# Shaping a minibinder for a Flavobacterium DUF3575 protein

A phenylalanine stands out from a strand of the target, a DUF3575 domain-containing protein from Flavobterium, amid a largely hydrophobic surface. The starting binder has 80 residues and lays two helices across this site.

Target sequence: MKKIPLTLVFVILFCSNFFAQENSGFYFKSVSAGIGIVDGSKLSGGMNFNADGTLAYNQNLFSLSLTSGSDLNLIGDANRNFFTADVLYGREFSITRVFKIEAHAGIGYFHENYKNYETDFQEKDESSIGIPIKVKALFYITDHFAMGFNPNVNFNSVETIYSGNLIFQYNFGK

Starting binder: DEEEEIDEELREIAIKFFKDFLDALKEYLERVKEIEEDSDGDDKEEVAKKLREAFVKFRNKYVGILSKRAKEAIEVLASN

Modelled complex:
């Protein structure tokens, strides 16, 4: 049968136990997904996909965010792909009933794969702790469903990654 | 009422942004596919240059879409 990563199982179980202990204060606020462009100091432009889930406690937002991106250089001189897994703290600012801004910052894991097709398929994998900053400019189409713009930056020792995404978000607790 | 009309104007701006963004992204991805299909692999540095140029063109279009739709949203909010 397929092997399930023990790290993923442990993270899920640990988070579940934590929420059971504080079940009166936390609630699942939202899930979101985004797609758009990415650029960096080494990665020479491409696209990325992001998904996140957010829990709320009073005015405090706590998110888990996953991102995957690529320069799409599949037959050129080299190809770069990256992945992030981030935990973020944030706040929501309601500008109007329809327009809201979320600002988030946190810490995460950044991993980048580099393939050089010109030098015997040299391949390099680099990992770093990252500092993600994420902003969402959200327009609520309904009371629960929003769409908008999501700029991001990830500061890490491999390279700084900038992205700008179209984002969809569904809010459960509103 | 007047607040409902403002809400609907903001929603229409968001939908227009969504459509504009997806159209621009589609153009970018089609250009990437064209570059990689037409380049048979003769000059890998030239392929990389074309891919960067496609990205810059998309980035510029994306900034223009953002600027236009942000201006519209600000004007709606300022008009109350």
């Amino acid at each position: 049968m397929k092997k399930i990563p023990l790290t993923l199982v442990f993270v899920i179980l640990f988070c579940s136990n934590f929420f059971a202990q504080e079940n009166s204060g936390f609630y699942f606020k939202s899930v979101s997904a985004g797609i758009g462009i990415v650029d960096g100091s080494k990665l020479s432009g491409g696209m990325n996909f992001n998904a996140d889930g957010t829990l709320a406690y009073n005015q405090n937002l706590f998110s888990l965010s996953l991102t995957s991106g690529s320069d799409l250089n599949l037959i050129g001189d080299a190809n770069r792909n990256f992945f992030t897994a981030d935990v973020l703290y944030g706040r929501e600012f309601s500008i109007t009933r329809v327009f809201k801004i979320e600002a988030h910052a946190g810490i995460g894991y950044f991993h980048e794969n580099y393939k050089n097709y010109e030098t015997d398929f040299q391949e390099k994998d680099e990992s770093s702790i990252g500092i993600p900053i994420k902003v969402k400019a959200l327009f609520y189409i309904t009371d629960h469903f929003a769409m908008g713009f999501n700029p991001n930056v990830n500061f890490n020792s491999v390279e700084t990654i900038y992205s700008g995404n179209l984002i969809f978000q569904y809010n459960f607790g509103k | 009422d007047e607040e409902e009309e403002i809400d609907e104007e903001l929603r229409e701006i968001a939908i227009k942004f969504f459509k504009d963004f997806l159209d621009a992204l589609k153009e970018y991805l089609e250009r990437v596919k064209e570059i990689e299909e037409d380049s048979d692999g003769d000059d890998k540095e030239e392929v990389a240059k074309k891919l960067r140029e496609a990205f810059v063109k998309f980035r510029n279009k994306y900034v223009g879409i953002l600027s236009k739709r942000a201006k519209e949203a600000i004007e709606v909010l300022a008009s109350n």

None of these binders has been made or assayed, so all structures and outcomes are predictions. Each trial makes replacements in the working design, the best binder so far, which changes only where stated.

## Trial 1

What follows from changing aspartate 7 to glutamate, arginine 52 to histidine and leucine 66 to valine?

Prediction: The set is expected to hurt. Binder Glu7 keeps the salt bridge to target Arg97, but His52 trades the one to target Asp39 for a backbone hydrogen bond. That trade may contribute, though no replacement is isolated.

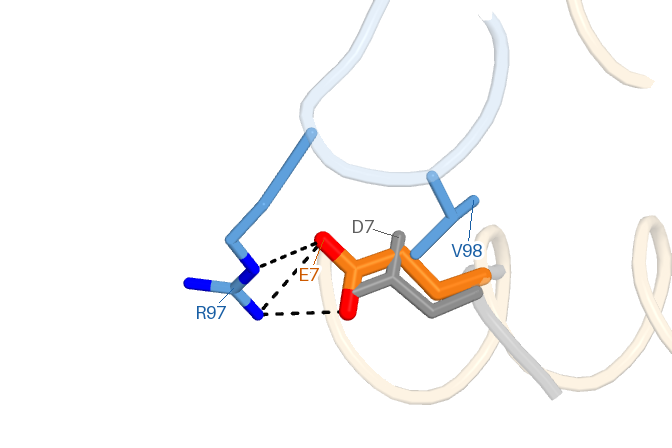
Aspartate 7 to glutamate beside target Arg97 and Val98, with the old side chain gray, the new orange and target residues blue. Here and below, any dashes link polar atoms that lie close in one sampled model; the text goes by what most predictions agree on, which may be fewer bonds.

## Trial 2

What about arginine 52 to threonine alone?

Prediction: It is predicted to be strongly deleterious. No reliable bound pose emerges. Short, uncharged threonine presumably cannot replace arginine's reach to target Asp39.

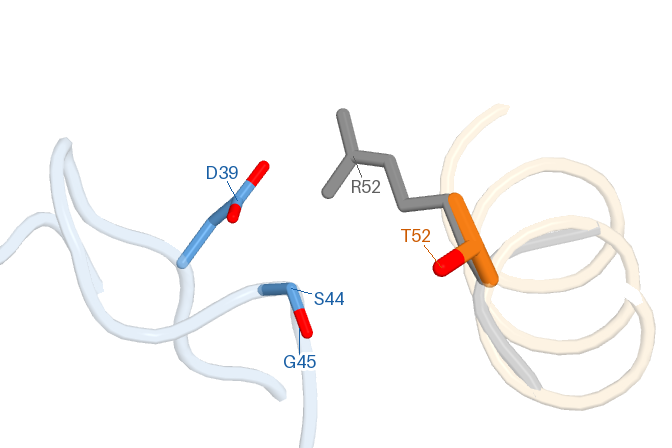
Arginine 52 to threonine, overlaid on the earlier pose near target Asp39.

## Trial 3

How do glutamate 4 to glutamine, leucine 10 to lysine and tyrosine 62 to leucine fare?

Prediction: They are computed to be highly unfavorable. The binder cannot be placed confidently. Plausible causes are a new charge beside target Phe139 and the loss of a ring against target Ile37 and Phe149.

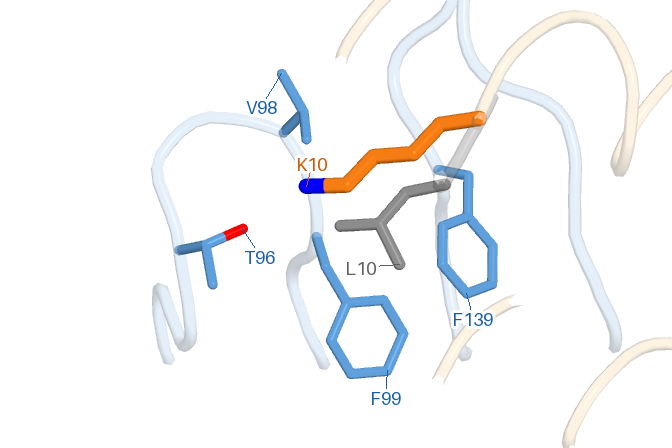
Leucine 10 to lysine near target Val98 and Phe139.

## Trial 4

Does leucine 51 to isoleucine matter?

Prediction: It is predicted to be neutral. Both isomers rest against target Asn73, which apparently accepts either branching pattern.

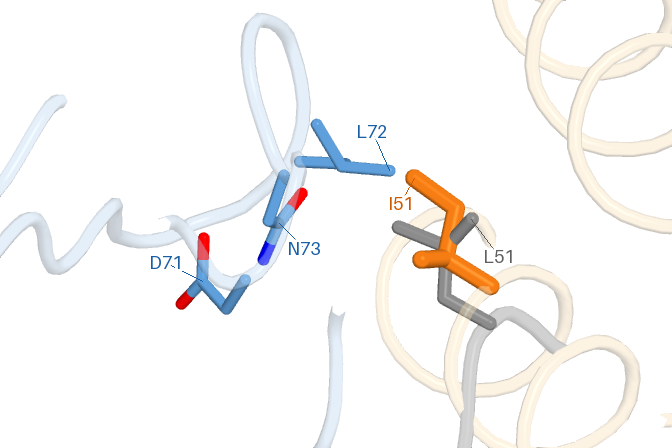
Leucine 51 to isoleucine near target Leu72 and Asn73.

## Trial 5

And leucine 22 to isoleucine?

Prediction: Binding is expected to stay about the same. Either side chain gives target Leu166 a hydrophobic partner.

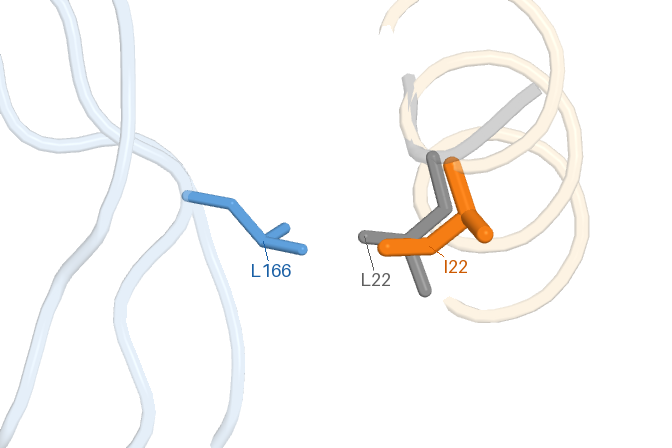
Leucine 22 to isoleucine beside target Leu166.

## Trial 6

What comes of aspartate 7 to tryptophan, phenylalanine 55 to threonine and tyrosine 62 to threonine?

Prediction: The variant is predicted to bind far more weakly. Its pose is uncertain. It gives up a salt bridge to target Arg97 and two rings covering target Ile37, and any of these losses could matter.

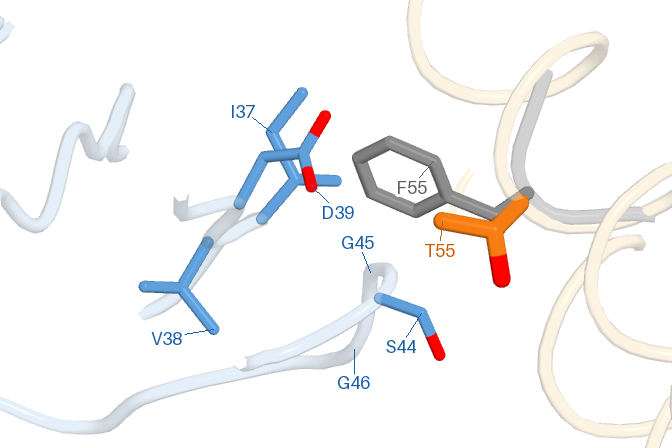
Phenylalanine 55 to threonine, overlaid on the earlier pose near target Ile37 and Gly45.

## Trial 7

What about glutamate 4 to asparagine, leucine 10 to lysine and glutamate 36 to aspartate?

Prediction: These are expected to hurt badly. No dependable complex is modelled. Lysine again replaces a hydrophobic partner of target Phe139, although the shorter binder Asp36 might also miss the backbone of target Leu74.

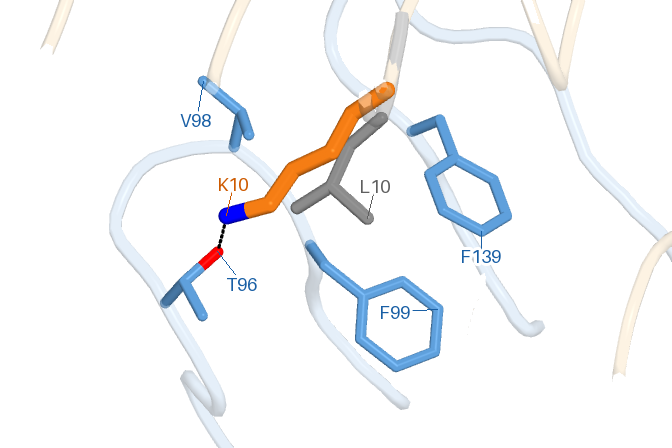
Leucine 10 to lysine near target Phe99 and Phe139.

## Trial 8

What does arginine 11 to lysine do?

Prediction: The replacement is computed to be neutral. Lysine still lies against target Val98 and Ile141 and hydrogen-bonds to the latter's backbone, so the lost bond to target Tyr140 seems dispensable.

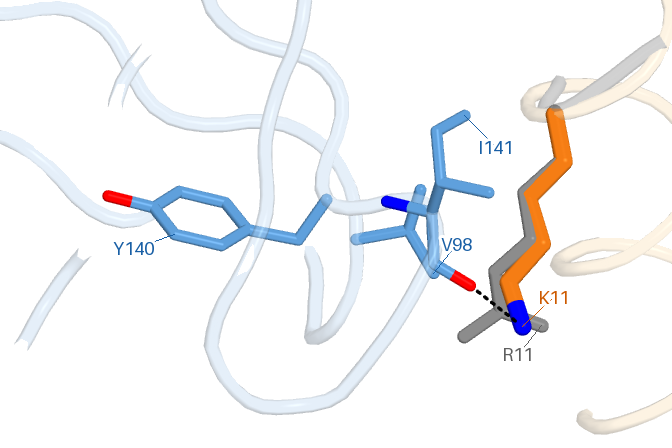
Arginine 11 to lysine beside target Val98, Tyr140 and Ile141.

## Trial 9

How does phenylalanine 55 to tyrosine fare?

Prediction: It is predicted to improve binding and enters the working design. The old ring touches target Ile37, Val38, Asp39 and Gly45. The new one lies over target Gly45 and Gly46 and hydrogen-bonds to the Gly46 backbone. Glycines leave the main chain accessible, which probably suits a flat ring with a polar tip.

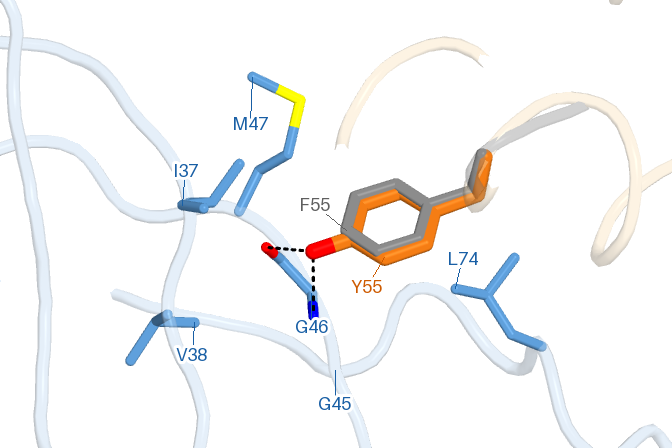
Phenylalanine 55 to tyrosine near target Gly45 and Gly46, with the old binder overlaid on the new pose.

## Trial 10

What follows from alanine 14 to glycine, leucine 66 to valine and serine 67 to isoleucine?

Prediction: Together they are predicted to impair binding. Binder Gly14 nearly loses touch with target Phe139, while Val66 still meets target Phe149 and position 67 has no lasting contact. Glycine, which also destabilizes helices, is a plausible cause.

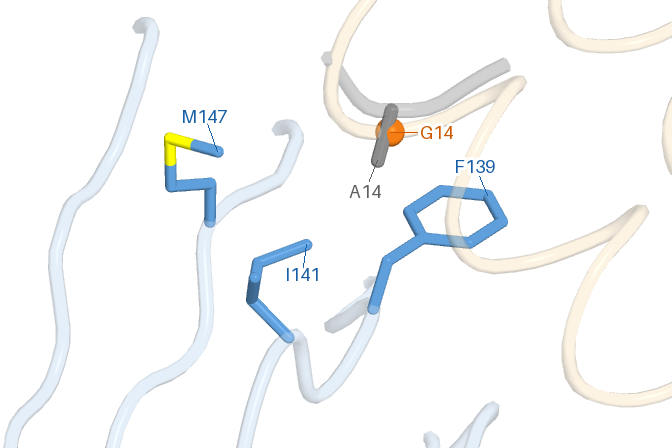
Alanine 14 to glycine near target Phe139 and Met147.

## Trial 11

What about alanine 48 to glutamine?

Prediction: It is computed to be unfavorable. Alanine only grazes target Gly76, and glutamine only grazes target Asn73, so the contacts do not explain the result.

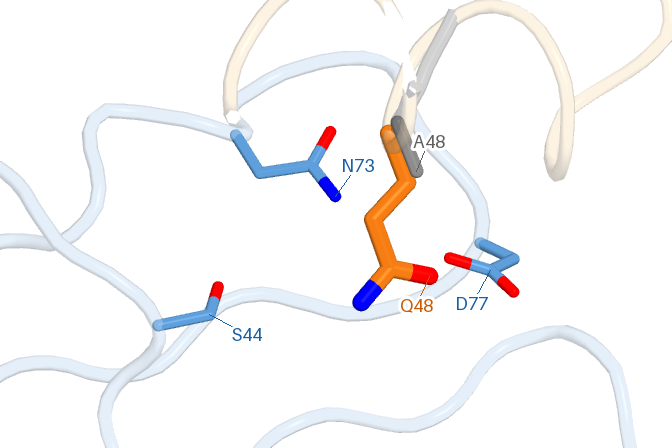
Alanine 48 to glutamine near target Asn73, with the old binder overlaid on the new pose.

## Trial 12

What does tyrosine 62 to phenylalanine do?

Prediction: It is predicted to be strongly deleterious. In the current working design, Tyr62 hydrogen-bonds to the backbone of target Gly164 and Leu166. Phenylalanine keeps a ring against target Ile37 but makes neither bond, suggesting that this version of the binder depends on the hydroxyl.

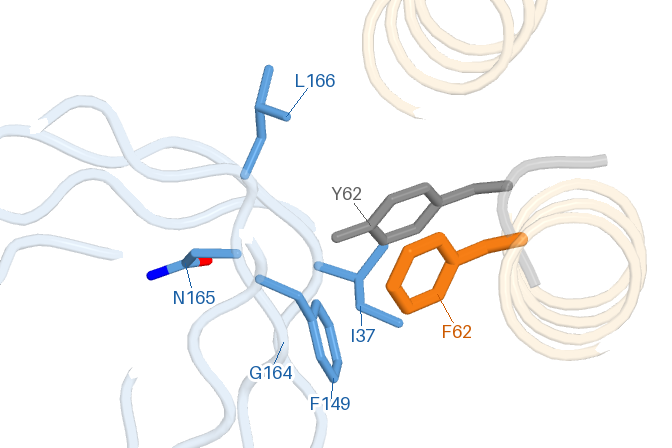
Tyrosine 62 to phenylalanine near target Gly164 and Leu166.

## Trial 13

How do alanine 48 to glutamine, tyrosine 62 to phenylalanine and leucine 66 to valine combine?

Prediction: This variant is predicted to bind much more weakly. Binder Gln48 gains a hydrogen bond to target Asn73, which apparently cannot offset the two backbone bonds lost at position 62.

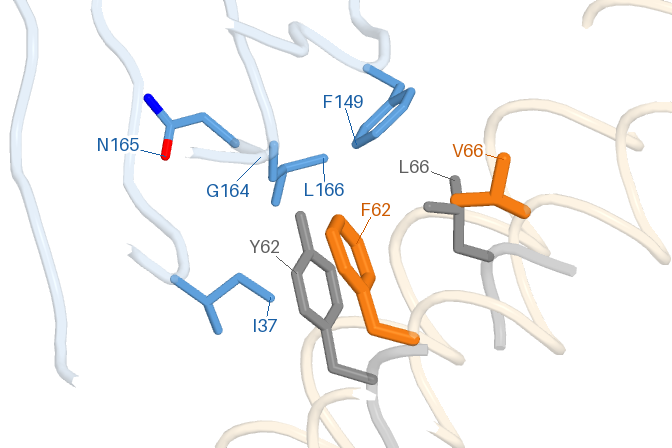
Tyrosine 62 to phenylalanine and leucine 66 to valine near target Phe149 and Gly164.

## Trial 14

What comes of valine 47 to methionine, leucine 66 to valine and alanine 73 to threonine?

Prediction: The set is predicted to be beneficial, and all three join the working design. Binder Met47 reaches target Ile75, whereas valine has no lasting contact. Binder Thr73 keeps alanine's contact with target Phe139 and adds Phe99, and binder Val66 stays against target Phe149. Broader packing may explain the gain, but no single replacement can be credited.

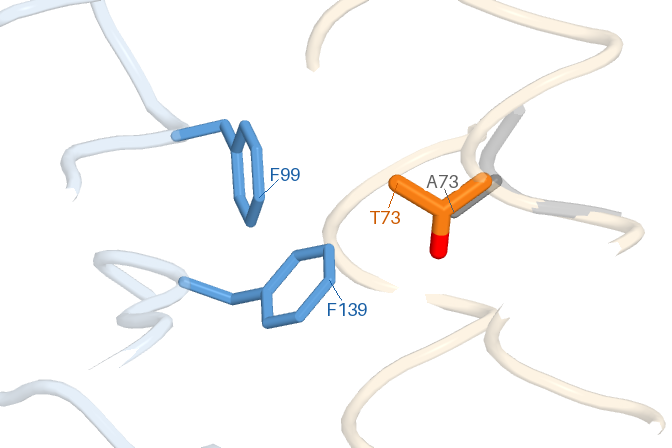
Alanine 73 to threonine beside target Phe99 and Phe139.

## Trial 15

What about arginine 11 to glutamine, phenylalanine 18 to leucine and threonine 73 to arginine?

Prediction: They are expected to hurt severely. No trustworthy pose results. Possible causes include a charge beside target Phe99 and Phe139, a missing ring against target Met147, Leu166 and Phe168, and the loss of binder Arg11's backbone bonds.

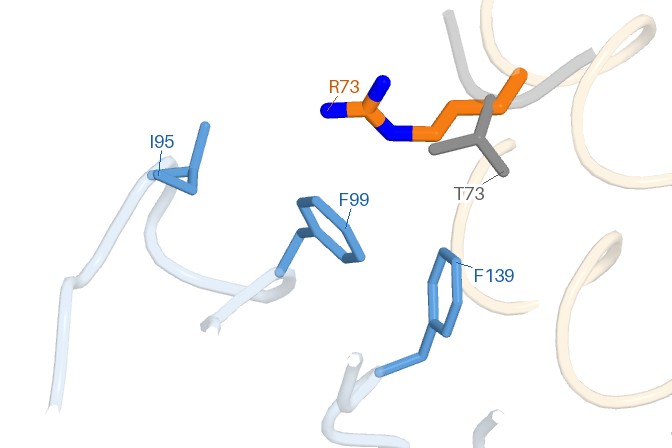
Threonine 73 to arginine, overlaid on the earlier pose near target Phe99 and Phe139.

## Trial 16

How do isoleucine 15 to leucine, glutamate 34 to serine and tyrosine 62 to phenylalanine fare?

Prediction: The combination is predicted to be neutral. Binder position 62 again loses its hydrogen bonds, but Leu15 settles against target Ile141 and Met147, which isoleucine only brushes. That packing, or the replacements from trial 14, may cushion the loss. Binder position 34 makes no lasting contact.

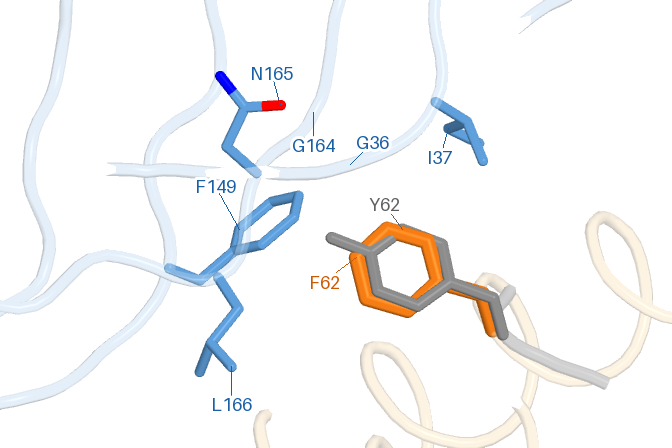
Tyrosine 62 to phenylalanine near target Phe149 and Asn165.

## Trial 17

And isoleucine 15 to leucine, aspartate 42 to valine and tyrosine 62 to phenylalanine?

Prediction: Little change in binding is expected. Binder position 42 sits in a loop without steady target contact, and Leu15 and Phe62 repeat their contacts from trial 16, consistent with the same compensation.

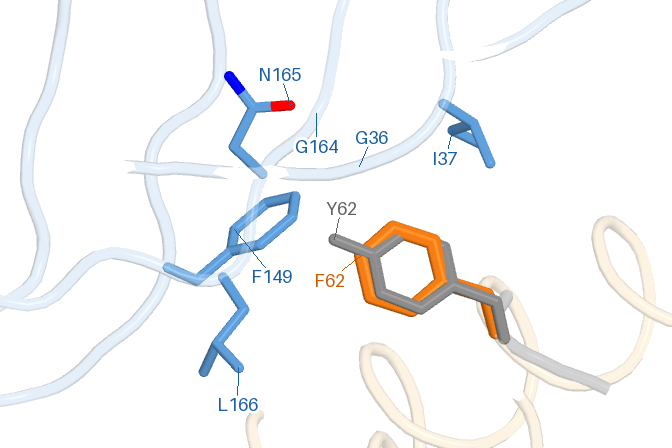
Tyrosine 62 to phenylalanine near target Ile37 and Gly164.

## Trial 18

What does the binder's methionine 47 to threonine do?

Prediction: It is computed to be neutral. The contact with target Ile75 disappears from this position, suggesting that it is not essential to the gain in trial 14.

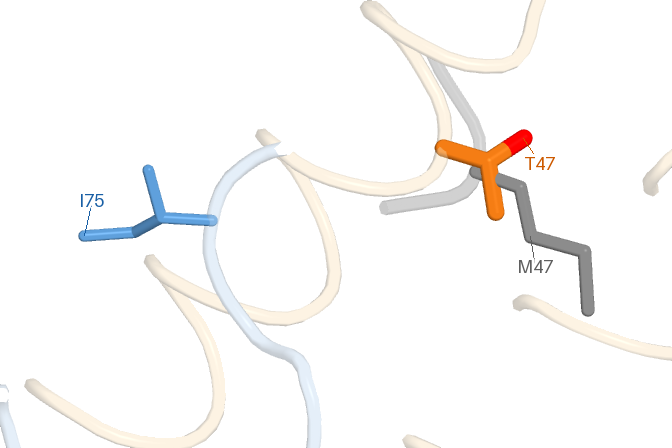
Binder methionine 47 to threonine near target Ile75.

## What does this target want from a binder?

The best design comes from trial 14 and is predicted to bind far more tightly than the start. It carries valine 47 to methionine, phenylalanine 55 to tyrosine, leucine 66 to valine and alanine 73 to threonine.

Final binder: DEEEEIDEELREIAIKFFKDFLDALKEYLERVKEIEEDSDGDDKEEMAKKLREAYVKFRNKYVGIVSKRAKETIEVLASN

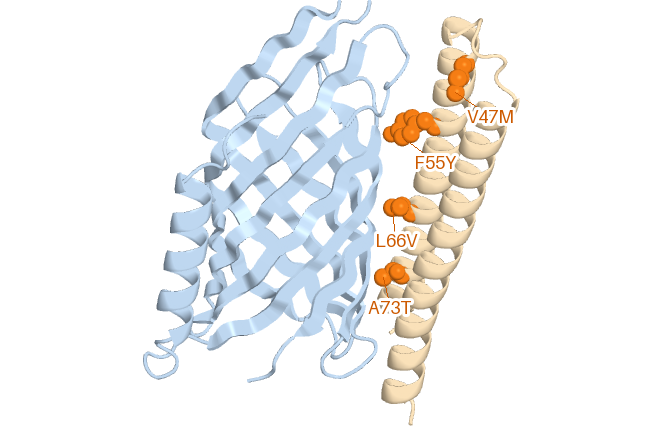
The final complex, with the target pale blue, the binder pale orange and the changed side chains as orange spheres.

The predictions favor a hydrophobic face spread over the target's strands. On the binder's first helix, Leu10 and Ala14 cover target Phe139, while Phe17, Phe18 and Phe21 surround target Leu166. On the second, Thr73 and Leu77 meet target Phe99.

They also favor polar groups that reach the target's backbone: binder Tyr55 at Gly46, Tyr62 at Gly164 and Leu166, and Arg52, which in the final model bonds to Ser44, Gly45 and Asp71. Binder position 11 accepts arginine or lysine, and acidic residues at 3 and 7 pair with target Arg97. Binder positions 22, 47 and 51 tolerate the single replacements tried.

The predictions disfavor shortening binder Arg52 or placing glutamine at 48. Removing the Tyr62 hydroxyl is tolerated only in the later design alongside Leu15. On weaker evidence from combined replacements, they also disfavor positive charge at binder positions 10 and 73, glycine at 14, and the loss of aromatic rings at 18, 55 and 62.